User: The target is a CopC domain-containing protein.

Target sequence: MNRQKWILALALALLLAAWRPWAVQAHAVPVQSIPADGAVLTSSPKQVTVTFSNVLDPSGSQLVVYDRRGQKVDIGDCGVAAVDPTRKTLVTTLESDLPPGKYNIYWTSITDTEDVHDGHVVNGQLEFFIAEPPWLTFLKGVGIALGVATALGGWFGFMATRRQLKRLEQKLQGA

Starting nanobody sequence: QVQLQESGGGLVQPGGSLRLSCAASGTTFSIGFMGWYRQAPGKERELVASIFRDGSTDYAESVEGRFTISRDNVKNTLYLQMNSLKPEDTAMYYCRDMMSDSWGQGTQVTVSS

The two are predicted to dock like this:
């Protein structure tokens, strides 16, 4: 009695454990990226890497990176990362010294199977930002403050000049 | 390979409207990241409007509030509704599938009194 219950319990546990891996047969979707989705960076990244949930077909899987103005900022070298033996990572090199702003990573993944149908092709986007240096934000604030002060000074000068002209007009008419 | 064909350009008076169309054809391809660009004589080609896979849109500052990008996934067609046109909008307009880096041949828009 006890041995049969233990054998059946062990068999059920093994079946449940084995069931989980094959029950998650899905398309290749991003599970990690560098830069991370939505990341705000302080410097221009050298490359983008995106790691997917399944093995990739290198002939059809790709990354493209665009700035907010629609300029392509990757150098067209996208491929499966050689350093990732699981073959789940795409990498592409970015142009150097990218300016501050919003960047979009467009990805296409094709799962590595013999059957390459639309059901195995997935597309999506990720984004990252390059922040302006804090000293540049401070300098822009100083520039705006100086501009406002100049405009206010000019307005007060204009109003003062108009008052003097009106006073002179009154004196000439009264004379 | 995606093939793009623009239409709807023409001559219009300032303040007028035009609607550009970009028909996409070729292999089965979900319209994802697409945009309209323009190139005025003597200037570099610039992005005017873009639409992302999730339907969000982005516009150049010079056209925001006047132009509207949209798409019809049933017809595989990208649109650019241009209202309150100005002479500075005169340019050759191109649609681009930004994932495959495919361009249309362009359609001329001329805004002149």
């Amino acid at each position: 009695m006890n041995r049969q219950k233990w054998i059946l319990a062990l068999a059920l546990a093994l079946l449940l454990a084995a069931w989980r891996p094959w029950a998650v047969q899905a398309h290749a979707v991003p599970v990690q990226s560098i830069p991370a989705d939505g990341a705000v960076l302080t410097s221009s990244p050298k490359q983008v890497t995106v790691t997917f949930s399944n093995v990739l077909d290198p002939s059809g899987s790709q990354l493209v990176v665009y700035d907010r103005r629609g300029q392509k900022v990757d150098i067209g070298d996208c491929g499966v990362a050689a350093v990732d033996p699981t073959r789940k990572t795409l990498v592409t090199t970015l142009e150097s010294d990218l300016p501050p702003g919003k960047y979009n990573i467009y990805w296409t993944s094709i799962t590595d199977t013999e059957d390459v149908h639309d059901g195995h092709v997935v597309n999506g986007q990720l984004e990252f930002f390059i922040a302006e240096p804090p000293w540049l934000t401070f300098l822009k604030g100083v520039g705006i403050a100086l501009g406002v002060a100049t405009a206010l000074g000019g307005w007060f000068g204009f109003m003062a000049t108009r008052r003097q002209l009106k006073r002179l007009e009154q004196k000439l008419q009264g004379a | 390979q995606v093939q793009l064909q623009e239409s709807g350009g023409g001559l219009v008076q300032p303040g007028g409207s035009l609607r550009l169309s970009c028909a996409a054809s070729g292999t089965t391809f979900s319209i994802g990241f697409m945009g309209w660009y323009r190139q005025a004589p003597g200037k570099e080609r610039e992005l005017v409007a873009s639409i992302f896979r999730d339907g969000s849109t982005d516009y150049a500052e010079s056209v925001e509030g006047r132009f509207t990008i949209s798409r019809d996934n049933v017809k595989n067609t990208l649109y650019l509704q241009m209202n309150s046109l100005k002479p500075e909008d005169t340019a050759m307009y191109y649609c681009r599938d930004m994932m495959s880096d495919s361009w249309g041949q362009g359609t001329q828009v001329t805004v002149s009194s």

Every structure and outcome here is a model's prediction, not an experimental result.

The first step mutates the binder with Phe33→Tyr, Asp58→Trp and Asp101→His. True or false: this variant and the starting design are predicted to bind about equally?

Reply: False; predicted binding is far worse. Originally, binder Phe33 in CDR1 rests against target Tyr66 and Tyr106, Asp58 in CDR2 forms a salt bridge with target Arg68, and Asp101 in CDR3 only grazes the surface. The variant cannot be placed reliably, and no single mutation can be blamed. The start remains the running best.

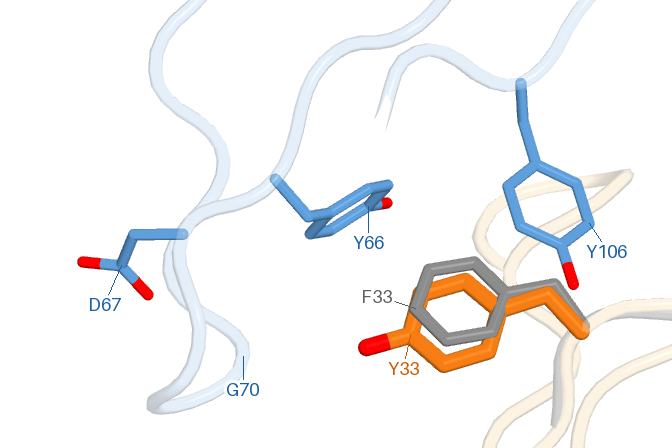
Phe33→Tyr is overlaid on the earlier pose near target Tyr66 and Tyr106, with the old side chain gray, the new one orange and target residues blue. Only one of the repeated predictions is pictured each time, with dashes for its possible hydrogen bonds; the text counts only contacts that most of the models share.

User: How does Arg96→Glu alter the way the binder recognises the target?

Reply: Predicted recognition worsens. Arg96 in CDR3 lies against target Tyr66 and hydrogen-bonds to the backbone of target Gly70. Glutamate is shorter, oppositely charged and cannot donate that bond, which may explain why no dependable pose emerges.

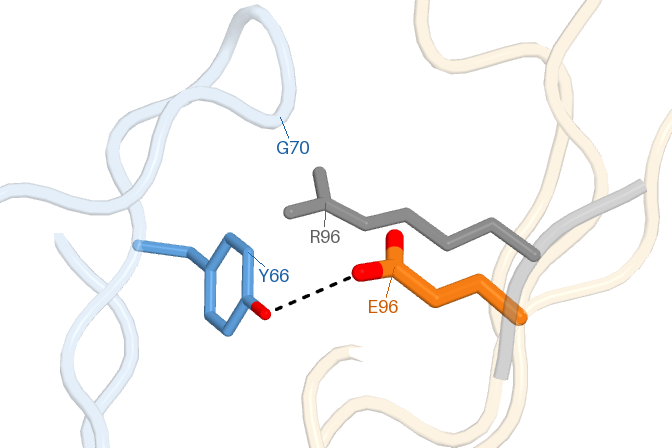
Arg96→Glu is shown with target Tyr66 and Gly70.

User: Is binding enhanced by Thr28→Ile with Met99→Leu?

Reply: No, predicted binding is diminished. Thr28 in CDR1 has no lasting contact, but Met99 in CDR3 nestles among target Gln62, Val64, Tyr106 and Trp107. Branched leucine may fit there less well than flexible methionine, though the variant's placement is uncertain and the mutations come together.

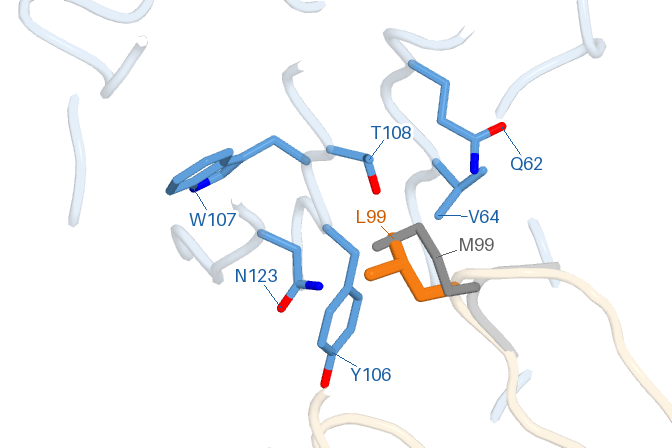
Met99→Leu is shown among target Gln62, Val64, Tyr106 and Trp107.

User: True or false: the Phe33→Gln variant and the running best should bind about equally?

Reply: False; the variant is predicted to bind far worse. Phenylalanine meets the rings of target Tyr66 and Tyr106, whereas glutamine yields no trustworthy pose. This aromatic patch probably prefers a nonpolar partner.

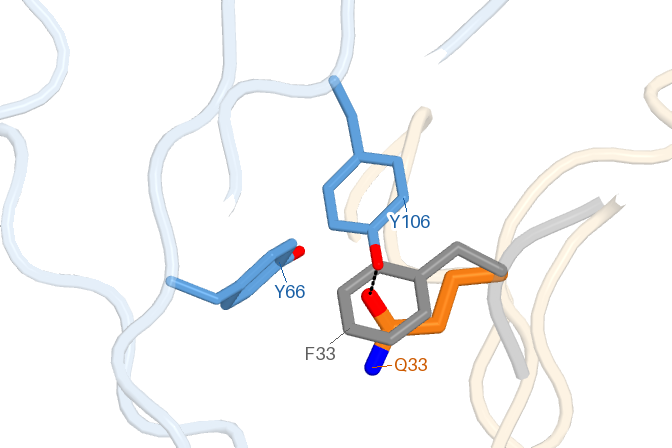
Phe33→Gln is shown beside target Tyr66 and Tyr106.

User: What does Phe52→Asn do to recognition?

Reply: Predicted recognition improves. Phe52 in CDR2 leans on target Tyr106 and Gln125, and asparagine hydrogen-bonds to both instead. A small amide seems to suit their polar groups better than a bulky ring. Asn52 is carried forward in the new running best.

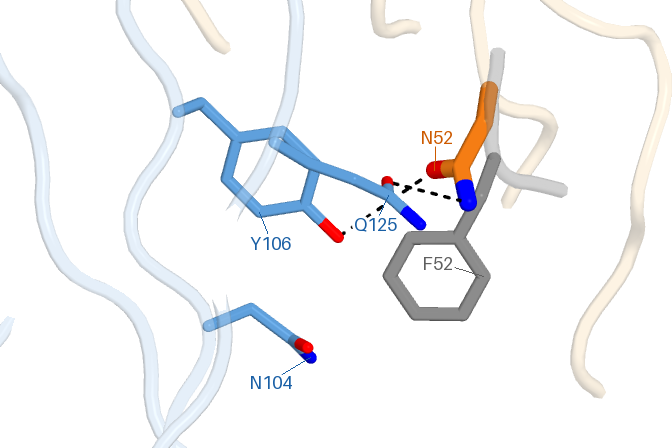
Phe52→Asn is shown with target Asn104, Tyr106 and Gln125.

User: Does Ser100→Met enhance binding?

Reply: No, predicted binding is essentially unaltered. Either residue at this CDR3 position merely brushes target Gln62, so the longer side chain apparently adds little. Ser100 stays.

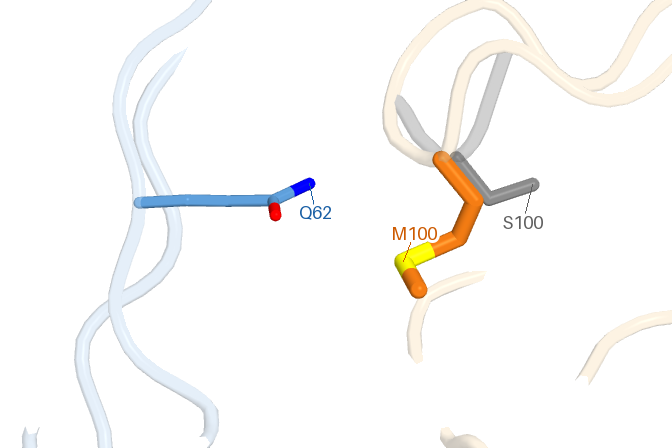
Ser100→Met is shown near target Gln62.

User: This step combines Phe33→Arg, Met99→Arg and Ser100→Tyr. True or false: predicted binding stays about the same?

Reply: False; it is predicted to be far worse. Binder Phe33 and Met99 both cover a largely hydrophobic surface around target Tyr106, where burying charges is probably costly. With three mutations and no reliable pose, that remains an inference.

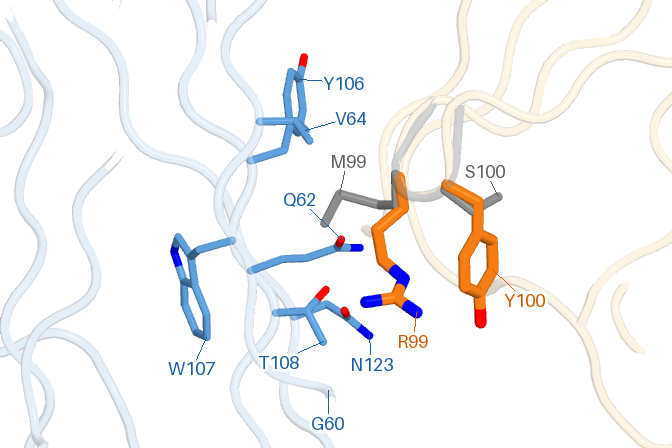
Met99→Arg and Ser100→Tyr are overlaid on the earlier pose near target Gln62, Val64, Tyr106 and Trp107.

User: How do Thr28→Ile and Ile31→Gln alter recognition?

Reply: Recognition is expected to worsen. Neither original CDR1 residue holds a steady contact. Afterwards, Ile28 still has none and Gln31 only skims target Asn123, while binder Phe33 loses its packing against target Tyr66. That indirect loss may account for the decline.

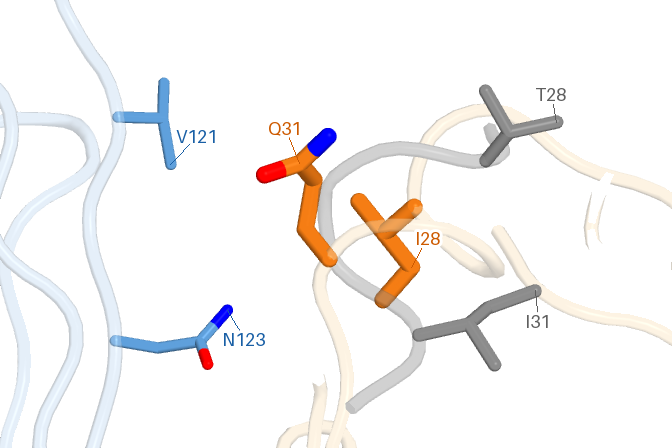
Ile31→Gln and Thr28→Ile are shown with target Val121 and Asn123.

User: Is binding enhanced by Thr28→Ile and Ile31→Gln together with Phe33→Ile?

Reply: Yes, predicted binding is enhanced. Binder Gln31 now sits against target Val121, and its backbone hydrogen-bonds to target Asn123. Ile33 keeps the contact with target Tyr106 but not Tyr66, and Ile28 remains uninvolved. Only Phe33→Ile separates this variant from the previous one, so it makes the difference in this setting, perhaps because a smaller nonpolar side chain lets CDR1 settle closer. All three mutations enter the running best.

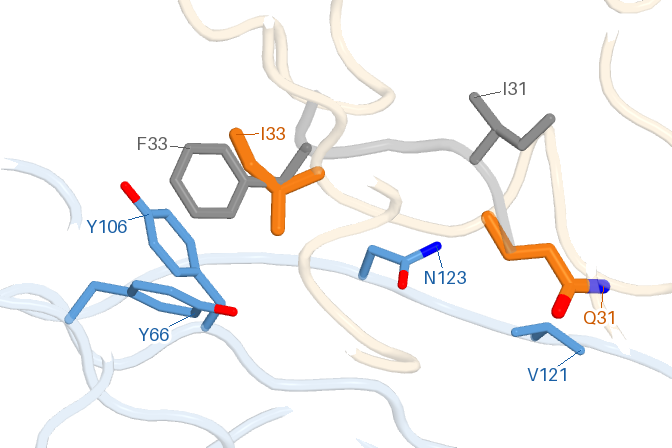
Phe33→Ile and Ile31→Gln are shown with target Tyr66, Tyr106, Val121 and Asn123.

User: True or false: a variant with Ser30→Asp, Arg96→Ser and Met98→Gln should match the running best?

Reply: False; modelled binding is far worse. Binder position 30 stays unengaged, and Ser96 loses arginine's hold on target Tyr66 and Gly70. Gln98 in CDR3 keeps the backbone hydrogen bond to target Tyr66 but lies against Tyr106 instead. The binder shifts, and its framework residues Tyr37 and Leu47 lose their contacts with target Gly70. New contacts with target Arg69 and Gly124 apparently do not compensate.

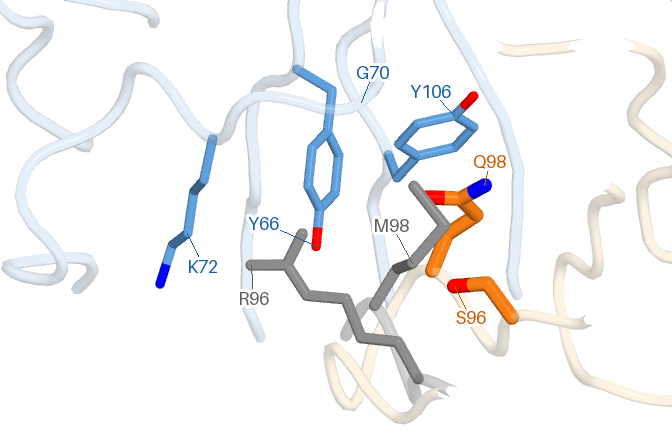
Met98→Gln and Arg96→Ser are shown with target Tyr66, Gly70 and Tyr106.

User: How does recognition change with Gln31→Leu, Gly32→Thr and Met98→Phe?

Reply: It worsens in the prediction. Leu31 gives up the packing against target Val121 and the backbone bond to target Asn123, and Thr32 loses glycine's faint touch on that asparagine. Phe98 retains the contacts with target Tyr66 and adds Tyr106. The loosened CDR1 is a plausible cause, though nothing isolates it.

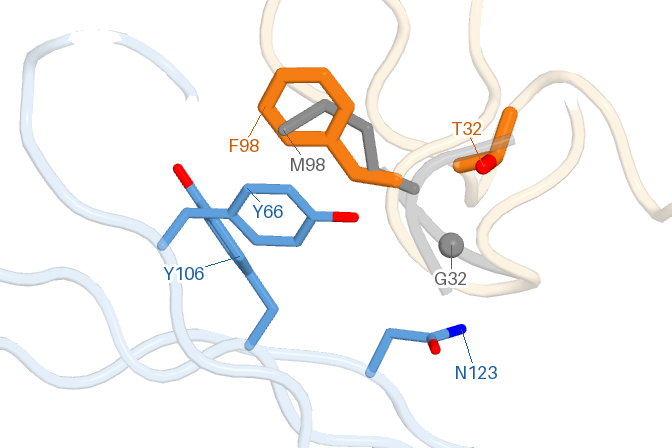
Met98→Phe and Gly32→Thr are shown with target Tyr66, Tyr106 and Asn123.

User: Do Ser30→Tyr, Ile33→Arg and Met98→Phe enhance binding?

Reply: No, predicted binding is greatly diminished. In the running best, Ser30 has no stable contact, Ile33 meets target Tyr106 and Met98 meets target Tyr66. The variant has no convincing pose to compare. A charge at binder position 33 is again suspect, but arginine comes with other mutations both times.

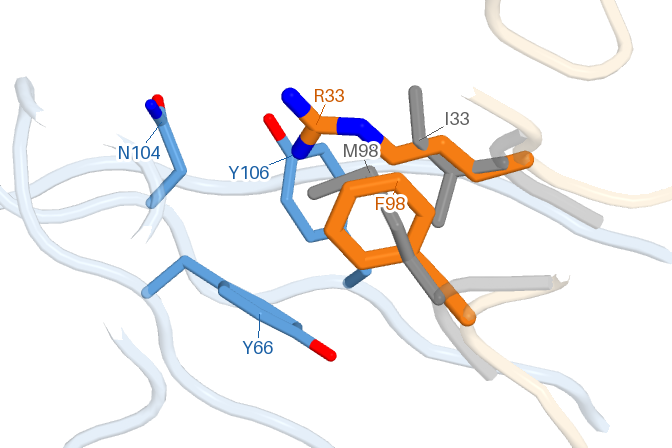
Met98→Phe and Ile33→Arg are overlaid on the earlier pose near target Tyr66, Asn104 and Tyr106.

User: True or false: Ser30→Thr with Arg53→Ser leaves predicted binding about the same?

Reply: False; the variant is predicted to bind better. Unlike serine, Thr30 in CDR1 engages target Thr108 and Val121, plausibly through its extra methyl group. In CDR2, Arg53's hydrogen bond to the backbone of target Val121 gives way to Ser53 resting on target Asn123. Binder Asn52 gains packing against target Tyr106, while binder Gln31 leaves target Val121. The two mutations share the credit and join the running best.

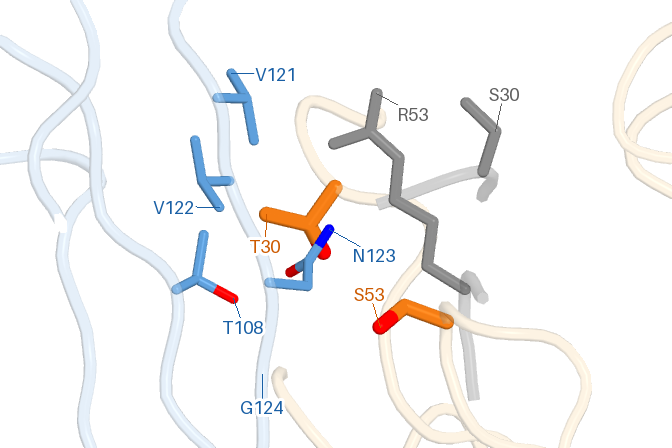
Arg53→Ser and Ser30→Thr are shown with target Thr108, Val121 and Asn123.

User: How does Ile33→Pro alter recognition?

Reply: Predicted recognition is about unchanged. Proline, also compact and nonpolar, keeps the contact with target Tyr106. Binder Asn52 switches its hydrogen bond from target Gln125 to Tyr106, Ser53 gains contacts with target Gly124 and Gln125, and Thr30 loses target Thr108. These changes seem to cancel, and Ile33 stays.

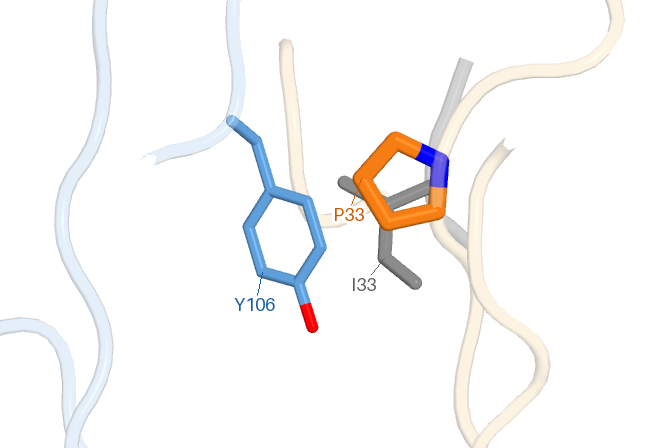
Ile33→Pro is shown beside target Tyr106.

User: Is binding enhanced by Phe29→Tyr with Arg96→Tyr?

Reply: No, computed binding is greatly diminished. Phe29 in CDR1 makes no consistent contact, whereas Arg96 holds target Tyr66 and Gly70. The variant cannot be positioned with confidence. Losing arginine is the likelier cause, since its other replacements also fare poorly.

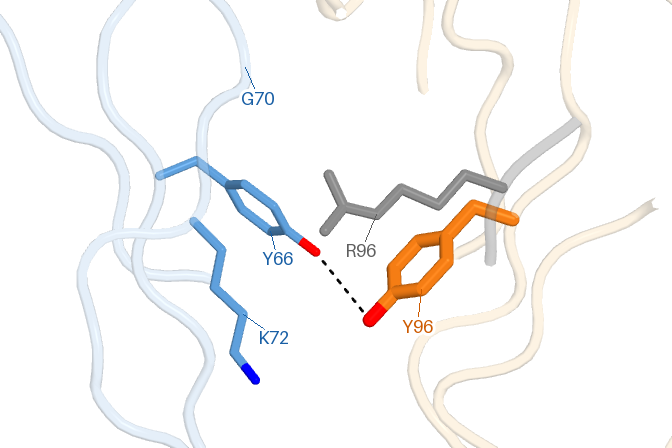
Arg96→Tyr is shown with target Tyr66, Gly70 and Lys72.

User: True or false: the Asn52→Asp variant and the running best should bind about equally?

Reply: False; predicted binding is far worse. Asn52 lies against target Tyr106 and hydrogen-bonds to target Gln125. Aspartate keeps neither contact, the pose moves, and binder Ser53 loses target Asn123. The two side chains are similar in shape, so the added charge or missing hydrogen-bond donor is probably responsible.

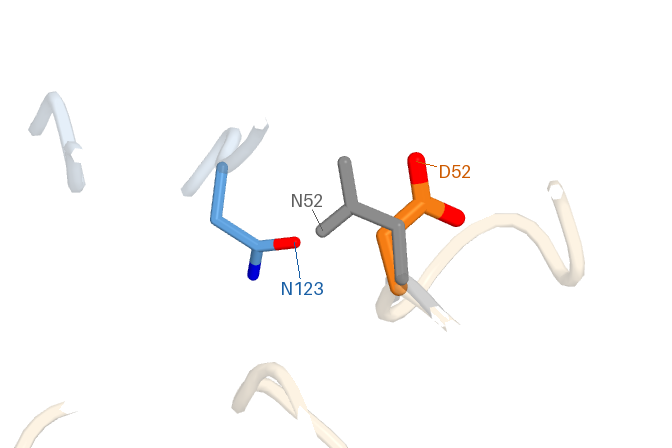
Asn52→Asp is shown with target Asn123, with the old binder overlaid on the new pose.

User: Which design is best overall?

Reply: It carries Thr28→Ile, Ser30→Thr, Ile31→Gln, Phe33→Ile, Phe52→Asn and Arg53→Ser. Its interface is modelled confidently, and it is predicted to bind far better than the start.

Final sequence: QVQLQESGGGLVQPGGSLRLSCAASGTIFTQGIMGWYRQAPGKERELVASINSDGSTDYAESVEGRFTISRDNVKNTLYLQMNSLKPEDTAMYYCRDMMSDSWGQGTQVTVSS

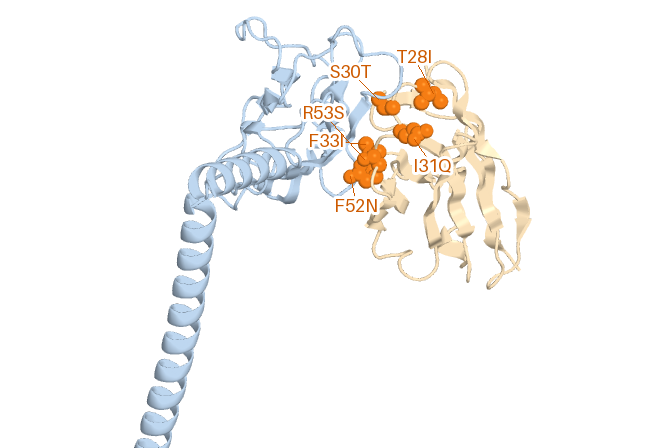
The whole final complex has the target in pale blue, the binder in pale orange and side chains that differ from the start as orange spheres.

User: What does this target want from a binder?

Reply: The predictions favor covering target Tyr66 and Tyr106. In the binder's CDR3, that means Arg96 reaching target Tyr66 and Gly70, Met98 alongside that tyrosine, and flexible, hydrophobic Met99 against target Val64, Tyr106 and Trp107. Framework Tyr37 and Leu47 hold the target loop around Gly70.

They also favor a compact nonpolar residue at binder position 33, a neutral amide at 52, and the pairing of Thr30 and Ser53 near target Val121 and Asn123. They disfavor replacing binder Arg96 or putting aspartate at 52 or glutamine at 33. Less certainly, because the evidence comes from combined mutations, they also disfavor arginine at 33 and replacing Met99.